Client: The target is bacterial 3-hydroxyacyl-[acyl-carrier-protein] dehydratase FabZ.

Target sequence: MDIREILKVLPHRYPFLLVDRVLEADERRFKALKNVTFNEPHFQGHFPGHPVMPGVLILEAMAQAAVGALVRQPGFPQGGLAFLAGVEGARFRRPVYPGDTLILEGELLAFRRGVGKVAVRALVEGEERASATLTFVLQGAS

Starting minibinder: DAELWRFLVFDVGERALSEEDEEDGDEAATALVRLVQHFMRNGPGFTREELERALESPRRFAALAERVAAQ

Here is the predicted structure of the unmutated complex.
Amino acid sequence: MDIREILKVLPHRYPFLLVDRVLEADERRFKALKNVTFNEPHFQGHFPGHPVMPGVLILEAMAQAAVGALVRQPGFPQGGLAFLAGVEGARFRRPVYPGDTLILEGELLAFRRGVGKVAVRALVEGEERASATLTFVLQGAS
Amino acid sequence: DAELWRFLVFDVGERALSEEDEEDGDEAATALVRLVQHFMRNGPGFTREELERALESPRRFAALAERVAAQ
């Protein structure tokens, strides 16, 4: 799934859409990627010689990838939205820098009655840089 | 609002995500991501002064995020 297809699935737009490609996805697991580049808005004018991707934006990237998987579920409401209700156990192991390719992986833990829970992690070159469990509340046409 | 965005994402964000207490940390991370998501979709929804006051306690921070999300 390339960016043109992602734009049809996710509501996020420039400069806030962080997912560049979906590599693999099924009803329980997803793998997506984000190329982290120095041209991103949050690096402009911020701390010459010290460009690090903010942890909250790593969480947001994982959340966007997770929504992409949730919209594939048979019970996801048509025209619906996913709202973040909780973040549990967020861990940041090592920094993510411009030049990294961030692999966003996740597994659907639970999906029932408009609630989705997803275990997510972000990796660079196979090394986990962040992980969390995200809970979404789905709203929209039943 | 580039300055407020950077304050939220870099200063406030690093502080919230560094919370050592597990329960307070989960609450802070949830509130932070909700504020960031709102900002991305709709603009800030809060002032710098409101954000600074919210940092006085985890409960105030969560309350700000909940109010902003309800807008």

Consultant: All structures and binding outcomes here are computed, not measured.

Client: Evaluate the effect of the binder substitutions R6H+V9L+E14Y on affinity.

Consultant: No discernible effect is predicted, so the starting sequence remains the working design. In helix 1, R6 rests against target H46, whereas H6 only grazes nearby residues. L9 keeps target P54 and L57 but loses V56. Y14 gains a hydrogen bond to target H46 and packing with H46 and F47, possibly offsetting those losses.

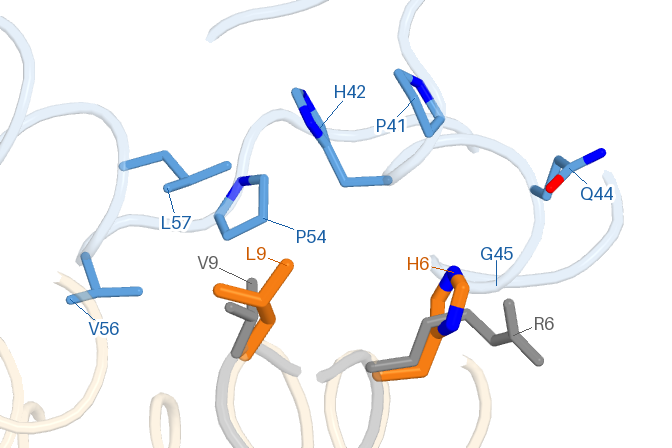
V9L and R6H near target H42, Q44, P54 and L57, with old side chains gray, new ones orange and target residues blue. These views use one predicted model apiece and draw its polar contacts as dashes; the text follows the consensus of the predictions, so the two can differ.

Client: How does R6F affect the thermodynamic favourability of binding?

Consultant: Predicted favourability falls sharply. Arginine lies against target H46, but with phenylalanine the binder cannot be placed reliably. This target loop may prefer a polar partner.

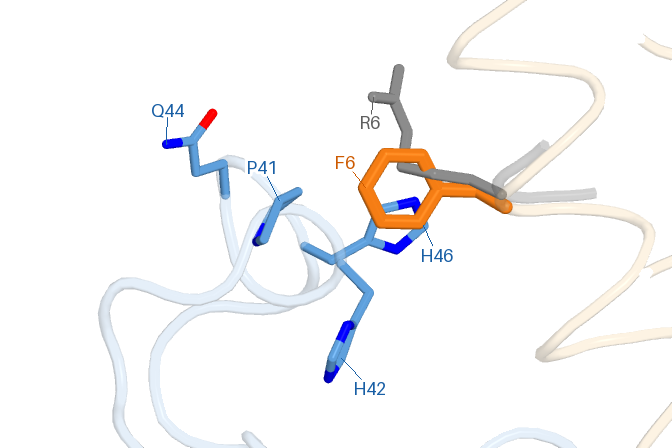
R6F laid onto the earlier pose, near target P41, H42, Q44 and H46.

Client: Does R6N+V9M+M40F make it bind better?

Consultant: No, it is predicted to bind far worse. The original residues meet target H46, the P54/V56/L57 patch and F16/E60, respectively. Their replacements' contacts are uncertain, and no single substitution can be blamed.

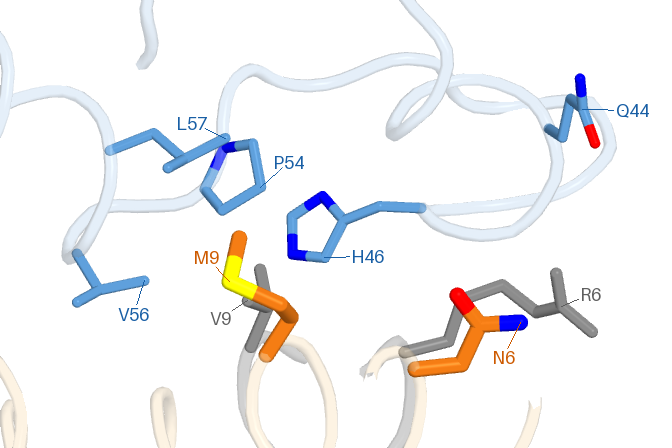
V9M and R6N near target Q44, H46, P54, V56 and L57.

Client: Rank E49A+A54G against the working design.

Consultant: The working design is predicted to bind more strongly. Neither original residue, both in helix 3, touches the target steadily, and the variant has no dependable placement. Contacts do not explain the loss.

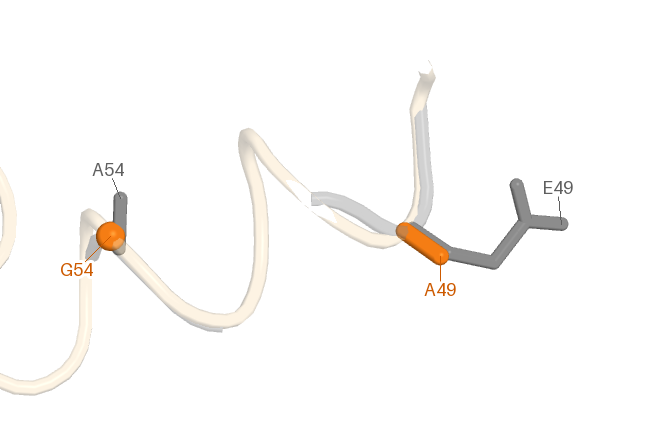
E49A+A54G laid onto the earlier pose, with no target residue close enough to draw.

Client: Is R6L affinity-enhancing, affinity-reducing or affinity-neutral?

Consultant: Strongly affinity-reducing, in the prediction. Arginine's contact with target H46 gives way to an uncertain binding mode. As with phenylalanine, hydrophobic bulk seems a poor replacement for a long side chain with a charged tip.

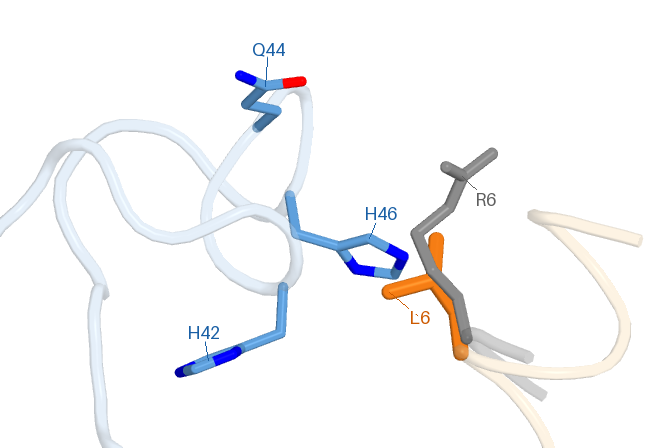
R6L laid onto the earlier pose, near target H42, Q44 and H46.

Client: What does F10Y+V12T+E27R do to affinity?

Consultant: Predicted affinity increases, and this becomes the working design. In helix 1, Y10 retains phenylalanine's packing against target H42, H46, F47 and P54, and adds hydrogen bonds to the backbone of H42 and V52. Binder R6 also gains one to target Q44's backbone. Positions 12 and 27 make no lasting contact before or after, so the new hydroxyl is a plausible cause, though it is not tested alone.

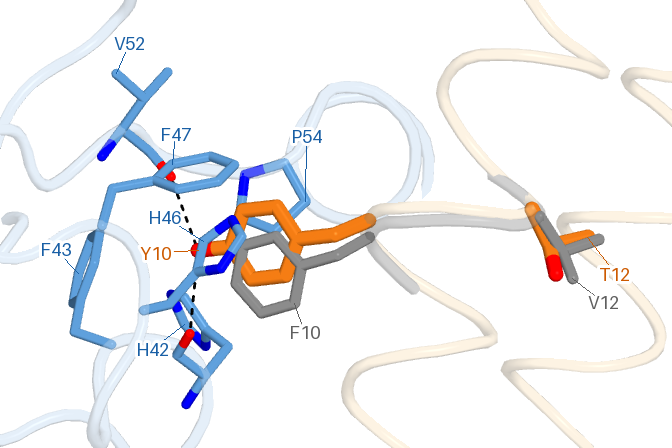
F10Y and V12T, with target H42, H46, F47, V52 and P54.

Client: How does binding favourability respond to W5A+L17H?

Consultant: It drops steeply in the model, leaving the pose uncertain. In helix 1, W5 covers target F16 and L57, while L17 meets target G55, V56 and F92. Shrinking one and making the other polar probably undermines this hydrophobic packing.

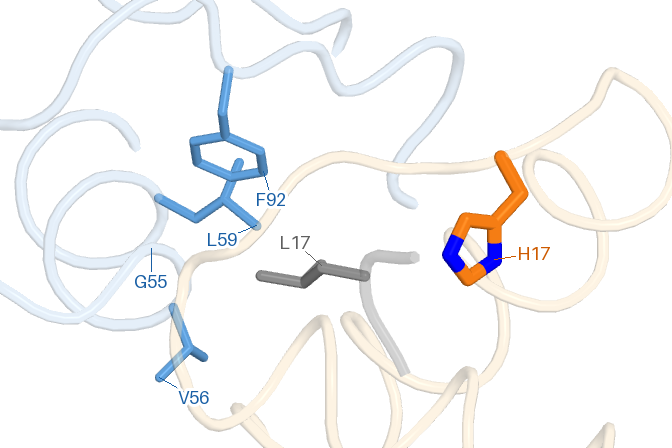
L17H laid onto the earlier pose, near target G55, V56, L59 and F92.

Client: Does E14R+L17A+M40Y improve binding?

Consultant: No, predicted binding is worse. R14, like the glutamate, has no steady partner, and A17 gives up leucine's hydrophobic contacts. In helix 2, Y40 keeps target F16 but trades E60 for P15. Despite some new packing elsewhere, binder R6 and Y10 lose their backbone hydrogen bonds with target Q44 and V52, respectively.

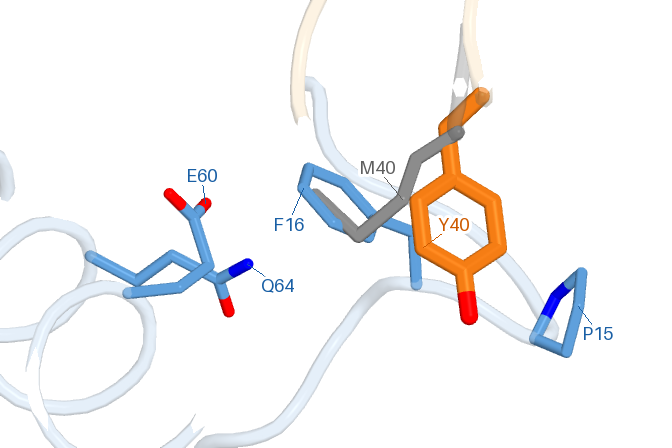
M40Y near target P15, F16, E60 and Q64.

Client: Which binds more strongly, E49A alone or the working design?

Consultant: Neither; they look equivalent in the prediction, so E49 stays. Neither glutamate nor alanine engages the target from this helix 3 site.

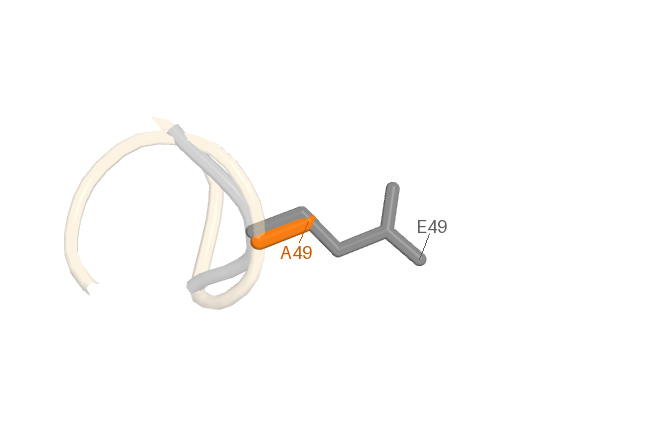
E49A, with no target residue close enough to draw.

Client: Categorise A54G alone.

Consultant: Affinity-enhancing, as modelled, and it joins the working design. Neither residue contacts the target steadily, although binder R6 gains another hydrogen bond to target Q44. The effect is presumably indirect, and contacts do not explain why E49A+A54G fares worse in the starting design.

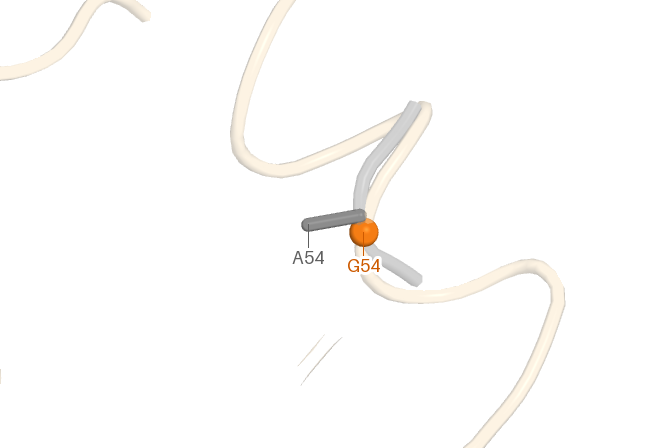
A54G, with no target residue close enough to draw.

Client: Evaluate the effect of Y10D on affinity.

Consultant: Computed affinity decreases. Of tyrosine's target partners, D10 keeps only H46, losing the backbone hydrogen bonds and the packing with H42, F47 and P54. Aspartate is probably too short to span this site, and it offers no ring.

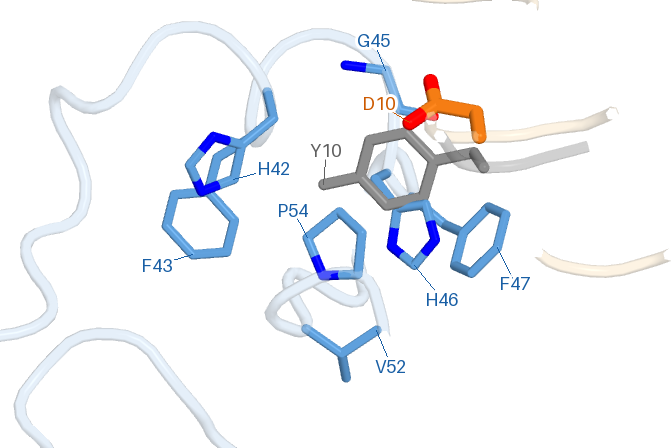
Y10D near target H42, H46, F47, V52 and P54.

Client: How is binding favourability affected by Q37I?

Consultant: It is predicted to go far down. Q37, in helix 2, hydrogen-bonds to target E60, while the variant has no trustworthy pose. Isoleucine's side chain cannot hydrogen-bond, and its branched shape may also fit poorly.

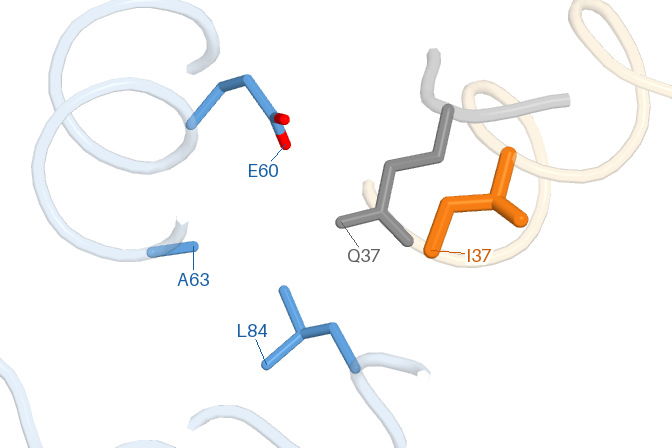
Q37I near target E60, A63 and L84.

Client: Does W5Y+R6Y+T30M bind better?

Consultant: No, binding is expected to be much weaker, and the new contacts are unclear. The variant alters W5's packing with target F16 and L57, and removes the groups through which R6 and T30 probably hydrogen-bond to target Q44 and the V87 backbone. Any of these could matter.

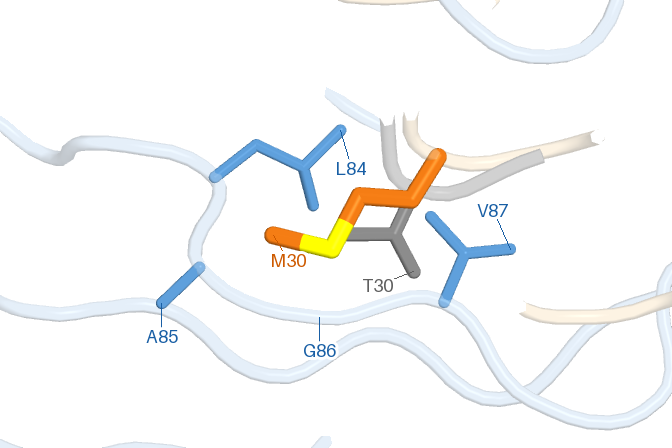
T30M near target L84, A85, G86 and V87.

Client: Rank M40W against the working design.

Consultant: The working design has the higher predicted affinity. Like tyrosine, W40 meets target P15 and F16 instead of F16 and E60. Some packing appears elsewhere, but binder W5 loses target L57, Y10 loses target F47, and R6 loses a hydrogen bond to target Q44. A bulky ring may shift the binder where flexible methionine fits.

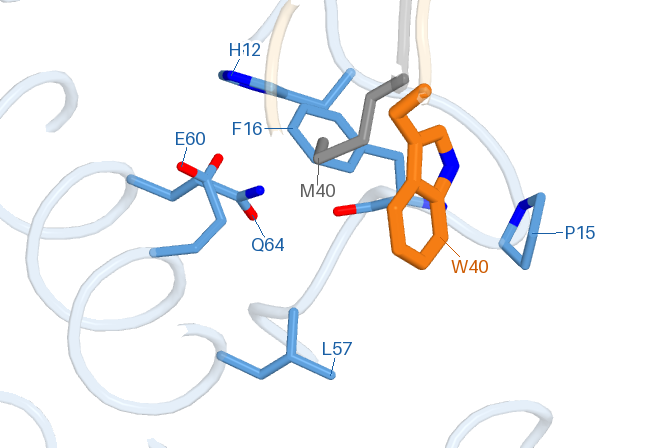
M40W near target P15, F16, L57 and E60.

Client: How would you categorise E19I+R34I?

Consultant: Affinity-enhancing by prediction, and both enter the working design. Loop position 19 still lacks a steady contact, and position 34 in helix 2 still only brushes target L84. However, binder V33 gains target V87, and Q37 exchanges its hydrogen bond to target E60 for one to the L84 backbone, also packing against F83. Helix 2 may sit better along this strand, but neither substitution can take sole credit.

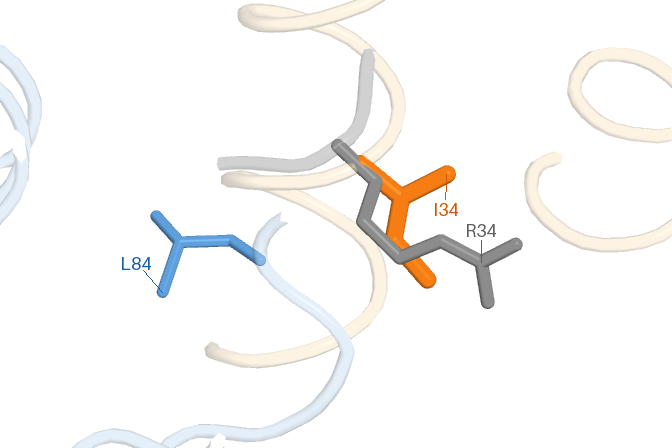
R34I beside target L84.

Client: What effect does D26K+A29F have on affinity?

Consultant: Predicted affinity decreases greatly, and the placement becomes unreliable. In helix 2, D26 touches target E88 and hydrogen-bonds to the G89 backbone, while A29 sits against target V87. Lysine may break that bond, and phenylalanine may crowd the strand.

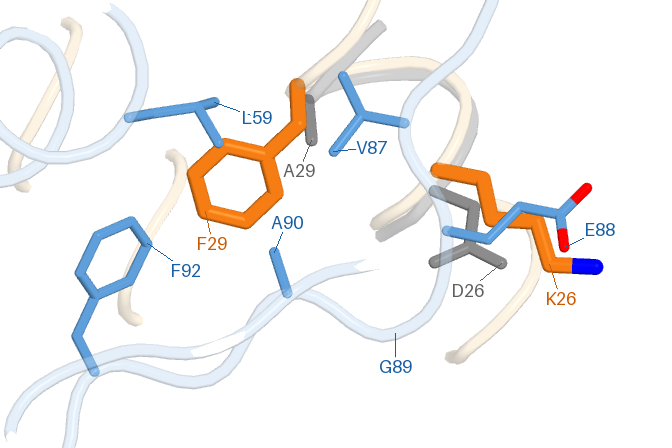
D26K+A29F near target V87, E88, G89 and F92.

Client: Which design is best overall?

Consultant: The one carrying F10Y+V12T+E19I+E27R+R34I+A54G. It has a confidently modelled interface and is predicted to bind far better than the start.

Its sequence: DAELWRFLVYDTGERALSIEDEEDGDRAATALVILVQHFMRNGPGFTREELERGLESPRRFAALAERVAAQ

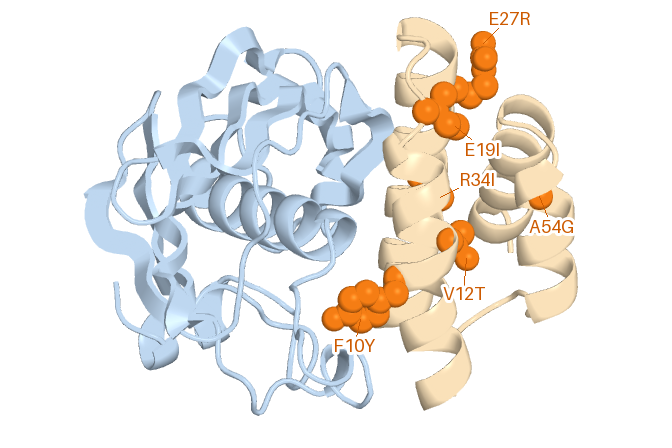
The whole final complex, with the target pale blue, the binder pale orange and side chains that differ from the start as orange spheres.

Client: What does this target want from a binder?

Consultant: On helix 1, the predictions favor hydrophobic W5, V9 and L17 over target F16, P54, V56, L57 and F92. They favor long, polar R6 beside target Q44 and H46, and tyrosine at 10, which combines ring packing with hydrogen bonds to the target backbone.

On helix 2, they favor D26, T30 and Q37 as hydrogen-bond partners for the backbone of target G89, V87 and L84, with binder R41 reaching that of A82. Small A29, aliphatic L32, V33 and V36, and flexible M40 supply packing.

They argue against hydrophobic replacements for R6 or Q37, aspartate at 10 and tryptophan at 40. Shrinking W5 or L17, reversing D26's charge and enlarging A29 or T30 also look risky, although that evidence comes only from combined substitutions.